Mutations in a nanobody directed at a LuxR family transcriptional regulator

Target, a LuxR family transcriptional regulator: MKLAAILAATALFCSAPAFAEKSPLLGSWSVDTASLPVPEEQRPKSVIISFSEAEGGKWHMDVEITLADGTYSHGITTFALDGTLSPASGNPEADLAAARLPAPGVLIVGLSKGGVPGSFRVYAIQPDGDHQIETASYFNPDGTPYTRFNYFIRVK

Starting nanobody, numbered sequentially along the chain: QVQLVESGGGLVQTGGSLRLSCAASGRTFSIYSMGWFRQAPGKEREFVSSINSGGSFKFYANSVKGRFTISRDNAKNTVYLQMNSLKAEDTAVYYCAASHRFDMYIPLDDEYNYWGQGTQVTVSS

Co-folded model of the target and the binder:
């Protein structure tokens, strides 16, 4: 078989990578507040996480929270997708972030505050395209690991 | 580690006010979410109020909304509970608590790792 056939096959693989299309995580996602593991009186009325594209190949992660008493909070974190440390100046719970998009439907965000390790967050598209799961991983003060997750529903 | 000491409890008439303080020692107060809990004799400890590390998210039990206000001063390593319009049912030992969780848009009562010794609040008619 000639070298020309190999180059044609290589060009086909390069011309349609799944990563060239927009991530299905882009858009707005509402937490299922009824499923939150807290008494109803303590549940937020809404939590909306939105992912959008920013300049330079970065993303915005926009978190809007309406508390049970109607208090509104809005945080924005801007990060690169290559693991570069980024200020999380718009985030009330973190001051540094680092993120990667290892697959179109999977975002990983590491967070810290005041030099203290915070959480790692994984946002993963579910097979139906209309749900995503946020998994948070922490360490307790005694060094034991802790994880939890929340279901999010696409806002149409 | 953080150590927590409550103060400001006492005896007060119905309709009166008290301000509880919780002083924290340790170098990392500003990273903790803080909470107030209370326990009346023969009852389970119950959630009263909480505030996230930055002070932007505040939570209240329905029984205290509109009457109690939580605040914090990170420069003084102190969290406060202003209790107004006090009722007999507010009589309890009040505890300060700290949690190491960062995303406190969900107040998880069973995730508090550090507790003070408590201060007595007694409301009489």
């Amino acid at each position: 078989m000639k070298l020309a056939a190999i180059l044609a096959a290589t060009a086909l693989f390069c011309s349609a990578p799944a990563f060239a299309e927009k991530s299905p995580l882009l858009g707005s996602w509402s937490v299922d507040t009824a499923s939150l593991p807290v008494p109803e009186e303590q549940r937020p009325k809404s939590v909306i996480i939105s992912f959008s594209e920013a300049e330079g190949g970065k993303w915005h992660m926009d978190v809007e929270i309406t508390l049970a008493d109607g208090t509104y909070s809005h945080g924005i974190t801007t990060f690169a997708l290559d693991g570069t440390l980024s200020p999380a100046s718009g985030n009330p719970e973190a001051d540094l972030a680092a993120a990667r998009l290892p697959a179109p439907g999977v975002l990983i965000v590491g967070l810290s505050k005041g030099g203290v390790p915070g959480s790692f967050r994984v946002y993963a598209i579910q097979p139906d395209g209309d749900h995503q799961i946020e998994t948070a991983s922490y360490f307790n003060p005694d060094g034991t690991p802790y994880t939890r997750f929340n279901y999010f529903i696409r806002v149409k | 580690q953080v150590q927590l000491v409550e103060s400001g409890g006492g005896l007060v008439q119905t309709g009166g006010s008290l301000r509880l303080s919780c002083a924290a020692s340790g170098r990392t107060f500003s990273i903790y979410s803080m909470g107030w809990f209370r326990q009346a004799p023969g009852k389970e400890r119950e959630f009263v109020s909480s505030i996230n590390s930055g002070g932007s998210f505040k939570f209240y039990a329905n029984s205290v909304k509109g009457r109690f206000t939580i605040s914090r001063d990170n420069a003084k390593n102190t969290v406060y509970l202003q209790m107004n319009s006090l009722k007999a049912e507010d009589t309890a030992v009040y505890y300060c608590a700290a949690s190491h969780r960062f995303d406190m848009y969900i107040p998880l009562d069973d995730e508090y790792n550090y507790w003070g010794q408590g201060t007595q609040v007694t409301v009489s008619s």

All structures and changes in binding described here are computational predictions, not experimental observations.

1. Ser30Gly + His100Leu + Tyr105Arg scores below the starting nanobody, which remains the baseline. Originally, binder Ser30 grazes target Lys113, His100 rests against target Asn140 and Pro141, and Tyr105 meets target Val47 and Ile65 while hydrogen bonding to target Glu134. The candidate cannot be placed reliably on the target. A charged arginine beside nonpolar side chains is a plausible cause, but the mutations are not separated.

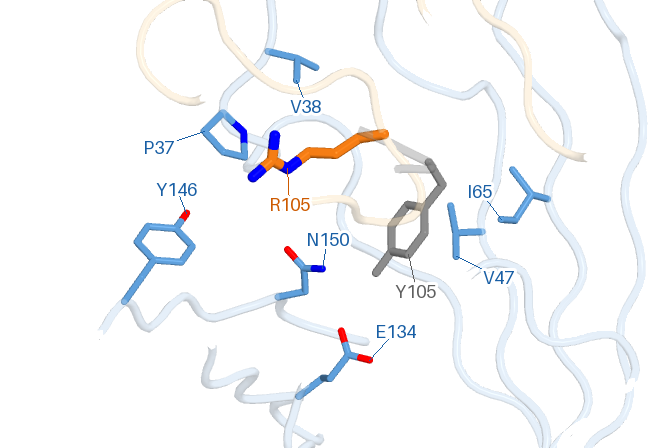
Tyr105Arg near target Val47, Ile65 and Glu134, with the old side chain gray, the new one orange and target residues blue. Throughout, dashed lines are the polar contacts of just the one model drawn; some don't hold up in repeat predictions, and the text doesn't count them.

2. Tyr105Ile + Ile106Leu + Glu111Gln scores level with the baseline and is not kept. Binder Ile105 retains only target Val47, Leu106 trades target Leu36 and Val38 for Pro37, and Gln111 loses contact with target Tyr146. Binder Asn52 also gives up its hydrogen bond to target Glu93. The result suggests that the tyrosine's bond to target Glu134 is dispensable.

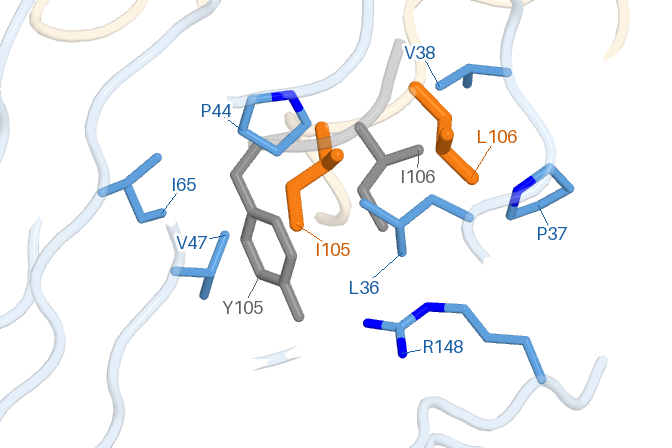
Tyr105Ile + Ile106Leu with target Leu36, Pro37, Val38 and Val47.

3. Phe59Gly is expected to reduce affinity and is discarded. The phenylalanine, in the binder's CDR2 loop, lies against target Leu67; with glycine, no dependable complex emerges. Removing the side chain probably costs hydrophobic packing and may also loosen the backbone.

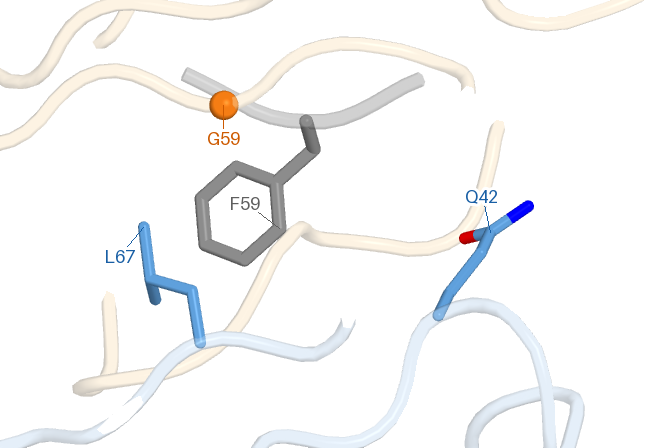
Phe59Gly beside target Gln42 and Leu67.

4. With Phe102Lys, computed binding goes down, and the baseline stands. The original ring, in the binder's CDR3 loop, sits against target Gly118, whereas the candidate's binding mode is uncertain. A positive charge may be unwelcome near target Arg121 and Arg148.

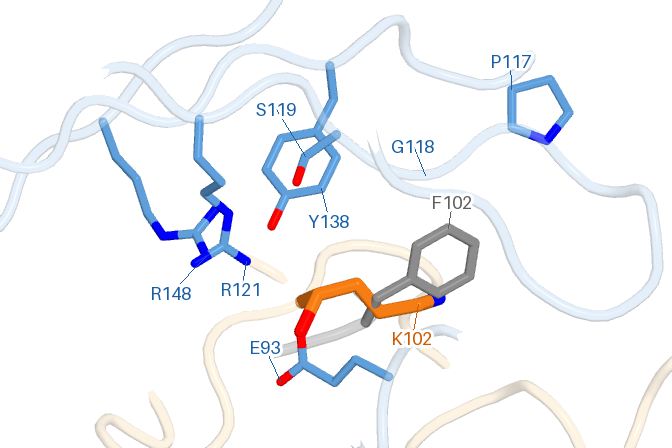
Phe102Lys among target Gly118, Arg121 and Arg148.

5. Phe102Tyr + Ile106Leu + Pro107Ser leaves predicted affinity about the same and is not adopted. Binder Tyr102 keeps target Gly118 and adds packing and a backbone hydrogen bond with target Tyr138, but Leu106 and Ser107 have no stable partners. The nanobody shifts, moving its Phe59 from target Leu67 to Val38. Gains and losses may cancel.

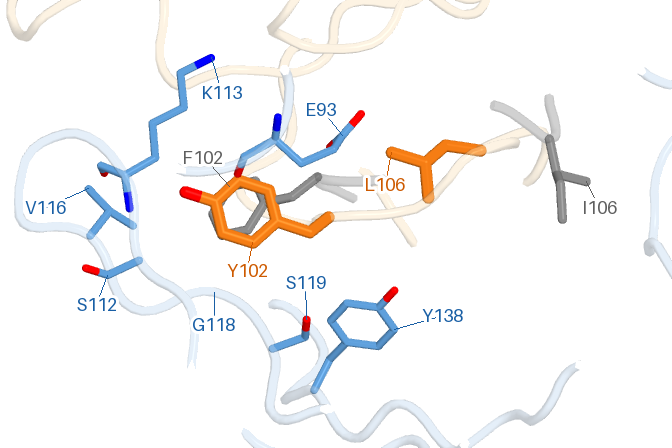
Phe102Tyr + Ile106Leu, shown with target Lys113, Gly118 and Tyr138.

6. Pro107Leu is equivalent to the baseline by the score, so proline stays. This CDR3 position exchanges target Gln42 for Val38, a reasonable partner for leucine. Elsewhere, binder Tyr60 gains a backbone hydrogen bond to target Gln42, while binder Phe59 and Tyr105 lose target Leu67 and Ile65, respectively. Contacts appear to be redistributed without net benefit.

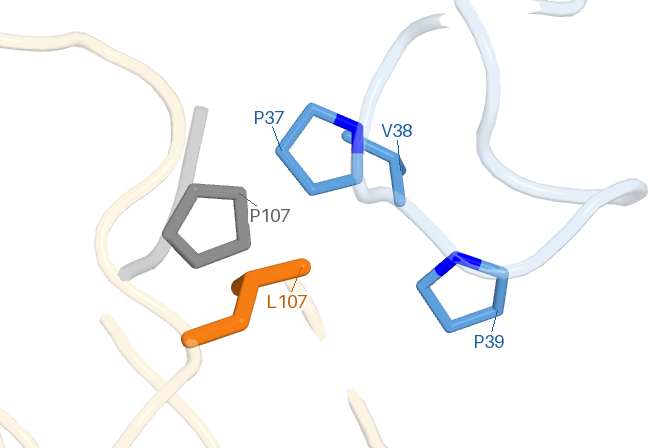
Pro107Leu near target Pro37, Val38 and Pro39, with the old binder superimposed on the new pose.

7. Pro107Asp + Asp109Glu + Asn113Leu is inferior by the score and is dropped. In the baseline, binder Pro107 meets target Gln42, Asp109 has no consistent partner, and Asn113 only brushes target Pro141. The candidate yields no trustworthy placement, so contacts cannot show which mutation is responsible.

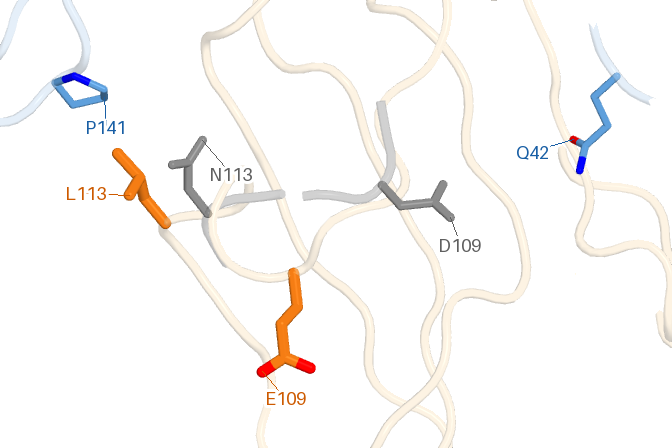
Asp109Glu + Asn113Leu with target Gln42 and Pro141.

8. Tyr105His scores below the baseline and is not retained. Tyrosine's contacts with target Val47, Ile65 and Glu134 give way to a poorly defined complex. Since isoleucine is tolerated here in candidate 2, the likelier problem is that the small, polar histidine ring suits the hydrophobic patch poorly.

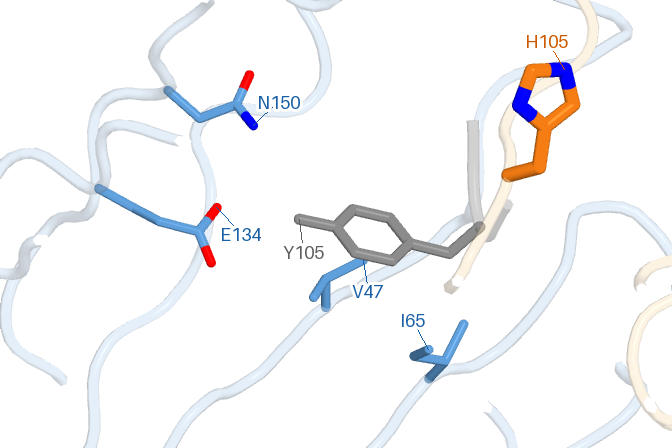
Tyr105His overlaid on the baseline pose, with target Val47, Ile65 and Glu134.

9. After Asp109Ser, computed binding is essentially unchanged, and the baseline is kept. Neither side chain engages the target steadily, which may explain the tolerance. Other contacts adjust: binder Tyr105 gains target Leu36 and a hydrogen bond to target Asn150, while binder Phe47 leaves target Gln42.

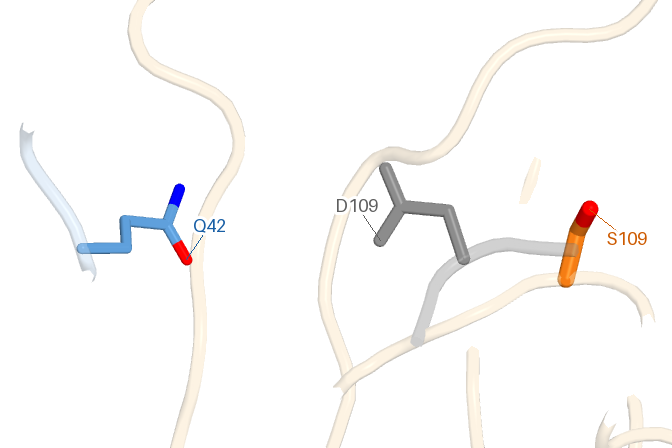
Asp109Ser and target Gln42.

10. Ile31Leu + Asp103Arg + Leu108Arg is expected to reduce affinity and is set aside. Beforehand, binder Ile31 touches target Val116, Asp103 forms salt bridges with target Arg121 and Arg148, and Leu108 covers target Pro37 and Val38. Afterward, no convincing bound arrangement is found. Reversing the charge opposite these arginines probably causes repulsion, although the other mutations may contribute.

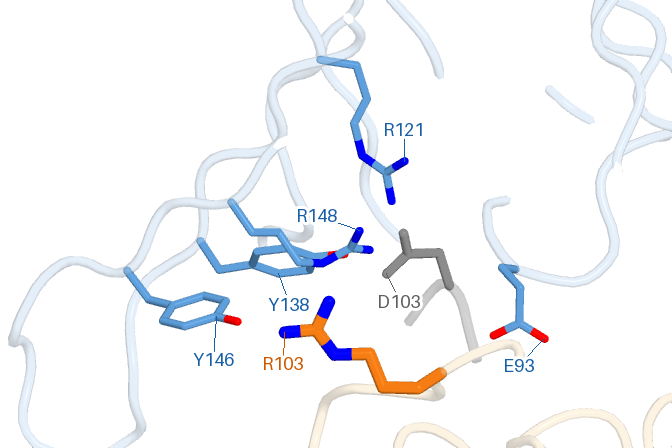
Asp103Arg overlaid on the baseline pose, with target Glu93, Arg121 and Arg148.

11. Phe102Leu scores on a par with the baseline and is not carried forward. Leucine preserves the contact with target Gly118 and also reaches target Glu93, Leu111, Ser112 and Lys113. An aromatic ring thus seems unnecessary, and broader contact here brings no predicted advantage.

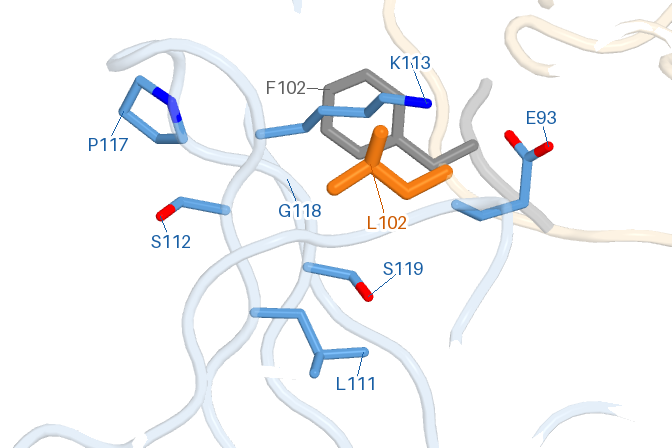
Phe102Leu among target Glu93, Leu111, Ser112, Lys113 and Gly118.

12. Computed binding goes down with Asp103His, so aspartate stays. A largely neutral histidine cannot replace the salt bridges to target Arg121 and Arg148, and the nanobody's position becomes uncertain. This single mutation supports a need for negative charge at binder position 103.

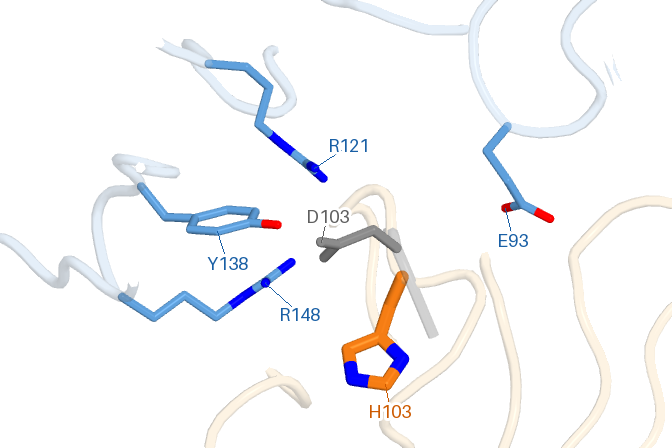
Asp103His near target Arg121, Tyr138 and Arg148.

13. Phe59Ile + Leu108Ile + Asn113Gly is expected to leave affinity much as it is, and the baseline holds. Binder Ile59 meets target Val38 instead of Leu67, which binder Phe57 now covers. Binder Ile108 leaves target Pro37 and Val38 and merely skims target Arg148, while Gly113 has no lasting contact. The original packing at binder position 108 appears expendable in this combination.

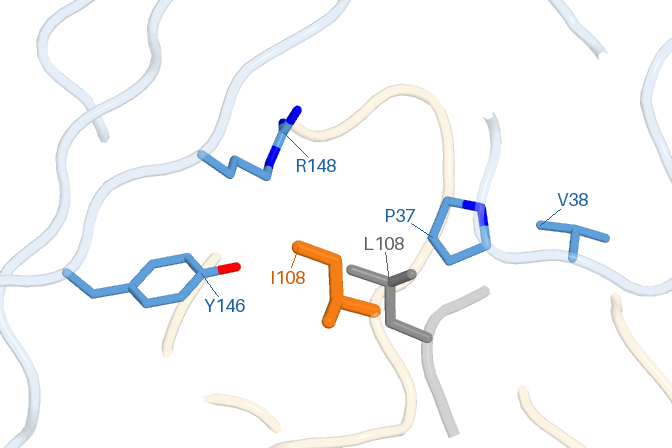
Leu108Ile with target Pro37, Val38, Tyr146 and Arg148.

14. Leu108Trp is inferior to the baseline by the score and is rejected. Leucine fits against target Pro37 and Val38, but the tryptophan candidate has no well-defined binding mode. The large indole may crowd this site, consistent with the tolerance of isoleucine in candidate 13.

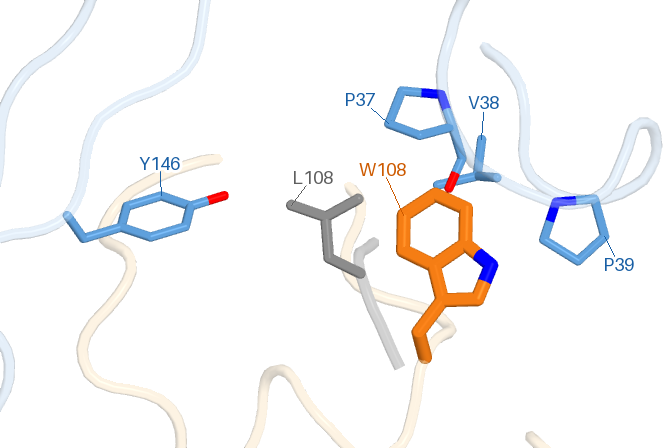
Leu108Trp overlaid on the baseline pose, with target Pro37, Val38 and Pro39.

15. Tyr105Trp is expected to enhance affinity and becomes the baseline. Tryptophan keeps target Val47 and Ile65 and adds Pro44, giving up the hydrogen bond to target Glu134. Binder Phe57 gains target Leu67, although binder Asp103 loses its salt bridge to target Arg148. Taken with the earlier substitutions, this suggests that position 105 benefits from filling a nonpolar site more completely.

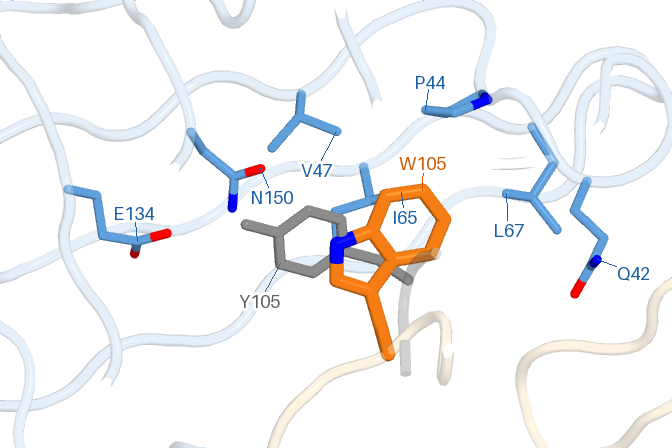
Tyr105Trp with target Pro44, Val47, Ile65 and Glu134.

16. Arg101Met scores above the Trp105 baseline and is carried forward with it. Both side chains lie against target Tyr138 and Tyr146, and binder Met104 newly reaches target Ala136. The similar contacts leave the gain largely unexplained. Methionine may preserve packing on the rings while removing a positive charge from the vicinity of the target's arginines.

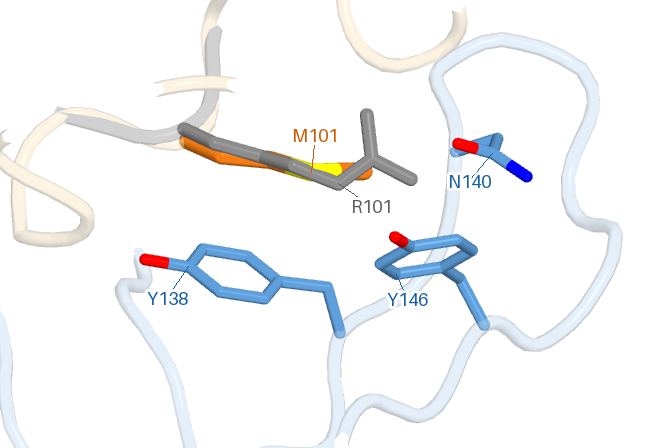
Arg101Met beside target Tyr138, Asn140 and Tyr146.

17. With Phe59Leu + Phe102Gly + Asn113His, computed binding goes up sharply, and all three join the baseline. Binder Leu59 keeps target Leu67 but releases Gln42. Binder Gly102 gives up the ring's packing on target Ser112, Lys113 and Val116 through Gly118. Binder His113 keeps target Pro141, adds Tyr138 and Asn140, and hydrogen bonds to the latter. The nanobody repositions, its Lys65 forming a salt bridge with target Asp69 and its His100 a hydrogen bond to the backbone of target Pro117, while its Met101 trades target Tyr146 for Gly118. Glycine may let CDR3 settle differently, but no mutation can be credited alone.

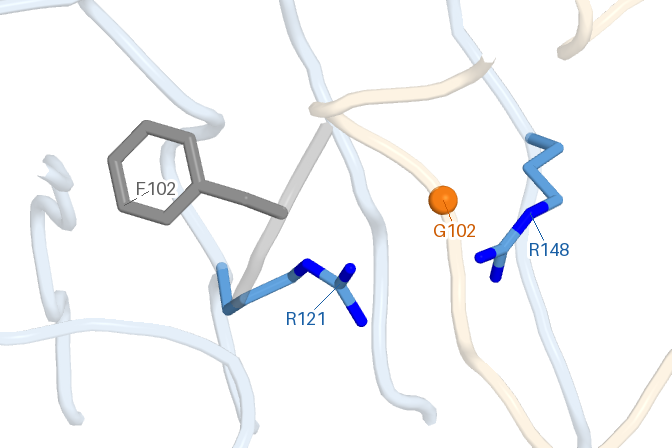
Phe102Gly near target Arg121 and Arg148, with the old binder superimposed on the new pose.

18. His113Asp scores below this baseline, so histidine is retained. Aspartate still touches target Pro141 but loses Tyr138 and Asn140, including the hydrogen bond. Binder Met104 also loses its packing on target Ile65 and Pro92 and its backbone hydrogen bond to target Glu93. The short, charged side chain probably cannot reproduce histidine's combination of ring packing and hydrogen bonding.

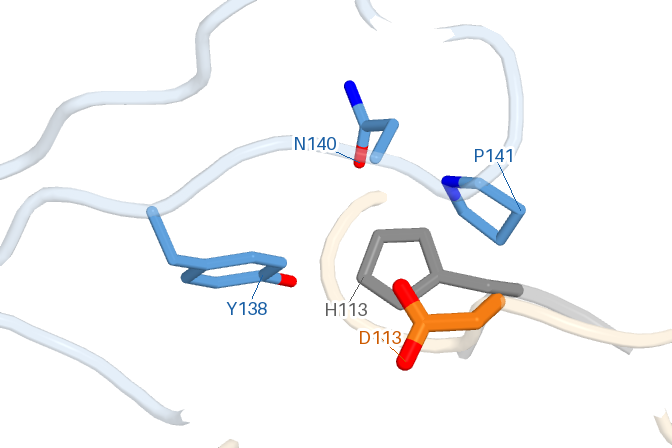
His113Asp with target Tyr138, Asn140 and Pro141.

The best design is candidate 17, which carries Phe59Leu + Arg101Met + Phe102Gly + Tyr105Trp + Asn113His. It scores far above the starting nanobody, and its interface is predicted with confidence.

Final sequence: QVQLVESGGGLVQTGGSLRLSCAASGRTFSIYSMGWFRQAPGKEREFVSSINSGGSFKLYANSVKGRFTISRDNAKNTVYLQMNSLKAEDTAVYYCAASHMGDMWIPLDDEYHYWGQGTQVTVSS

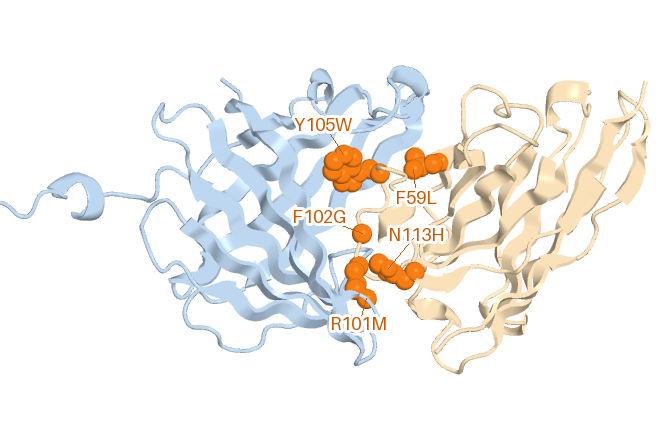
The final complex, with the target pale blue, the binder pale orange and side chains that differ from the start as orange spheres.

Against this target, the predictions favor an interface carried mainly by CDR3. Binder position 105 does best with a large, hydrophobic side chain, with tryptophan spanning target Leu36, Pro44, Val47 and Ile65. Position 103 favors aspartate opposite target Arg121 and Arg148, even though the acidic target residues Glu93 and Glu134 lie close by. Methionine is preferred to arginine at position 101, against target Tyr138, and histidine to aspartate at position 113, where it both packs and hydrogen bonds with target Asn140.

In CDR2, the predictions favor a hydrophobic side chain at position 59, which shares target Leu67 with binder Phe57. Binder position 102 accepts several uncharged residues, and glycine there accompanies the largest computed gain, though only together with Leu59 and His113. The substitutions to avoid on their own evidence are glycine at 59, lysine at 102, histidine at 103 or 105, tryptophan at 108 and aspartate at 113. Arginine at 103, 105 or 108 is also suspect, but appears only in combinations. Additional contacts do not by themselves raise predicted affinity; matching the charge, polarity and available space at each site appears to matter more.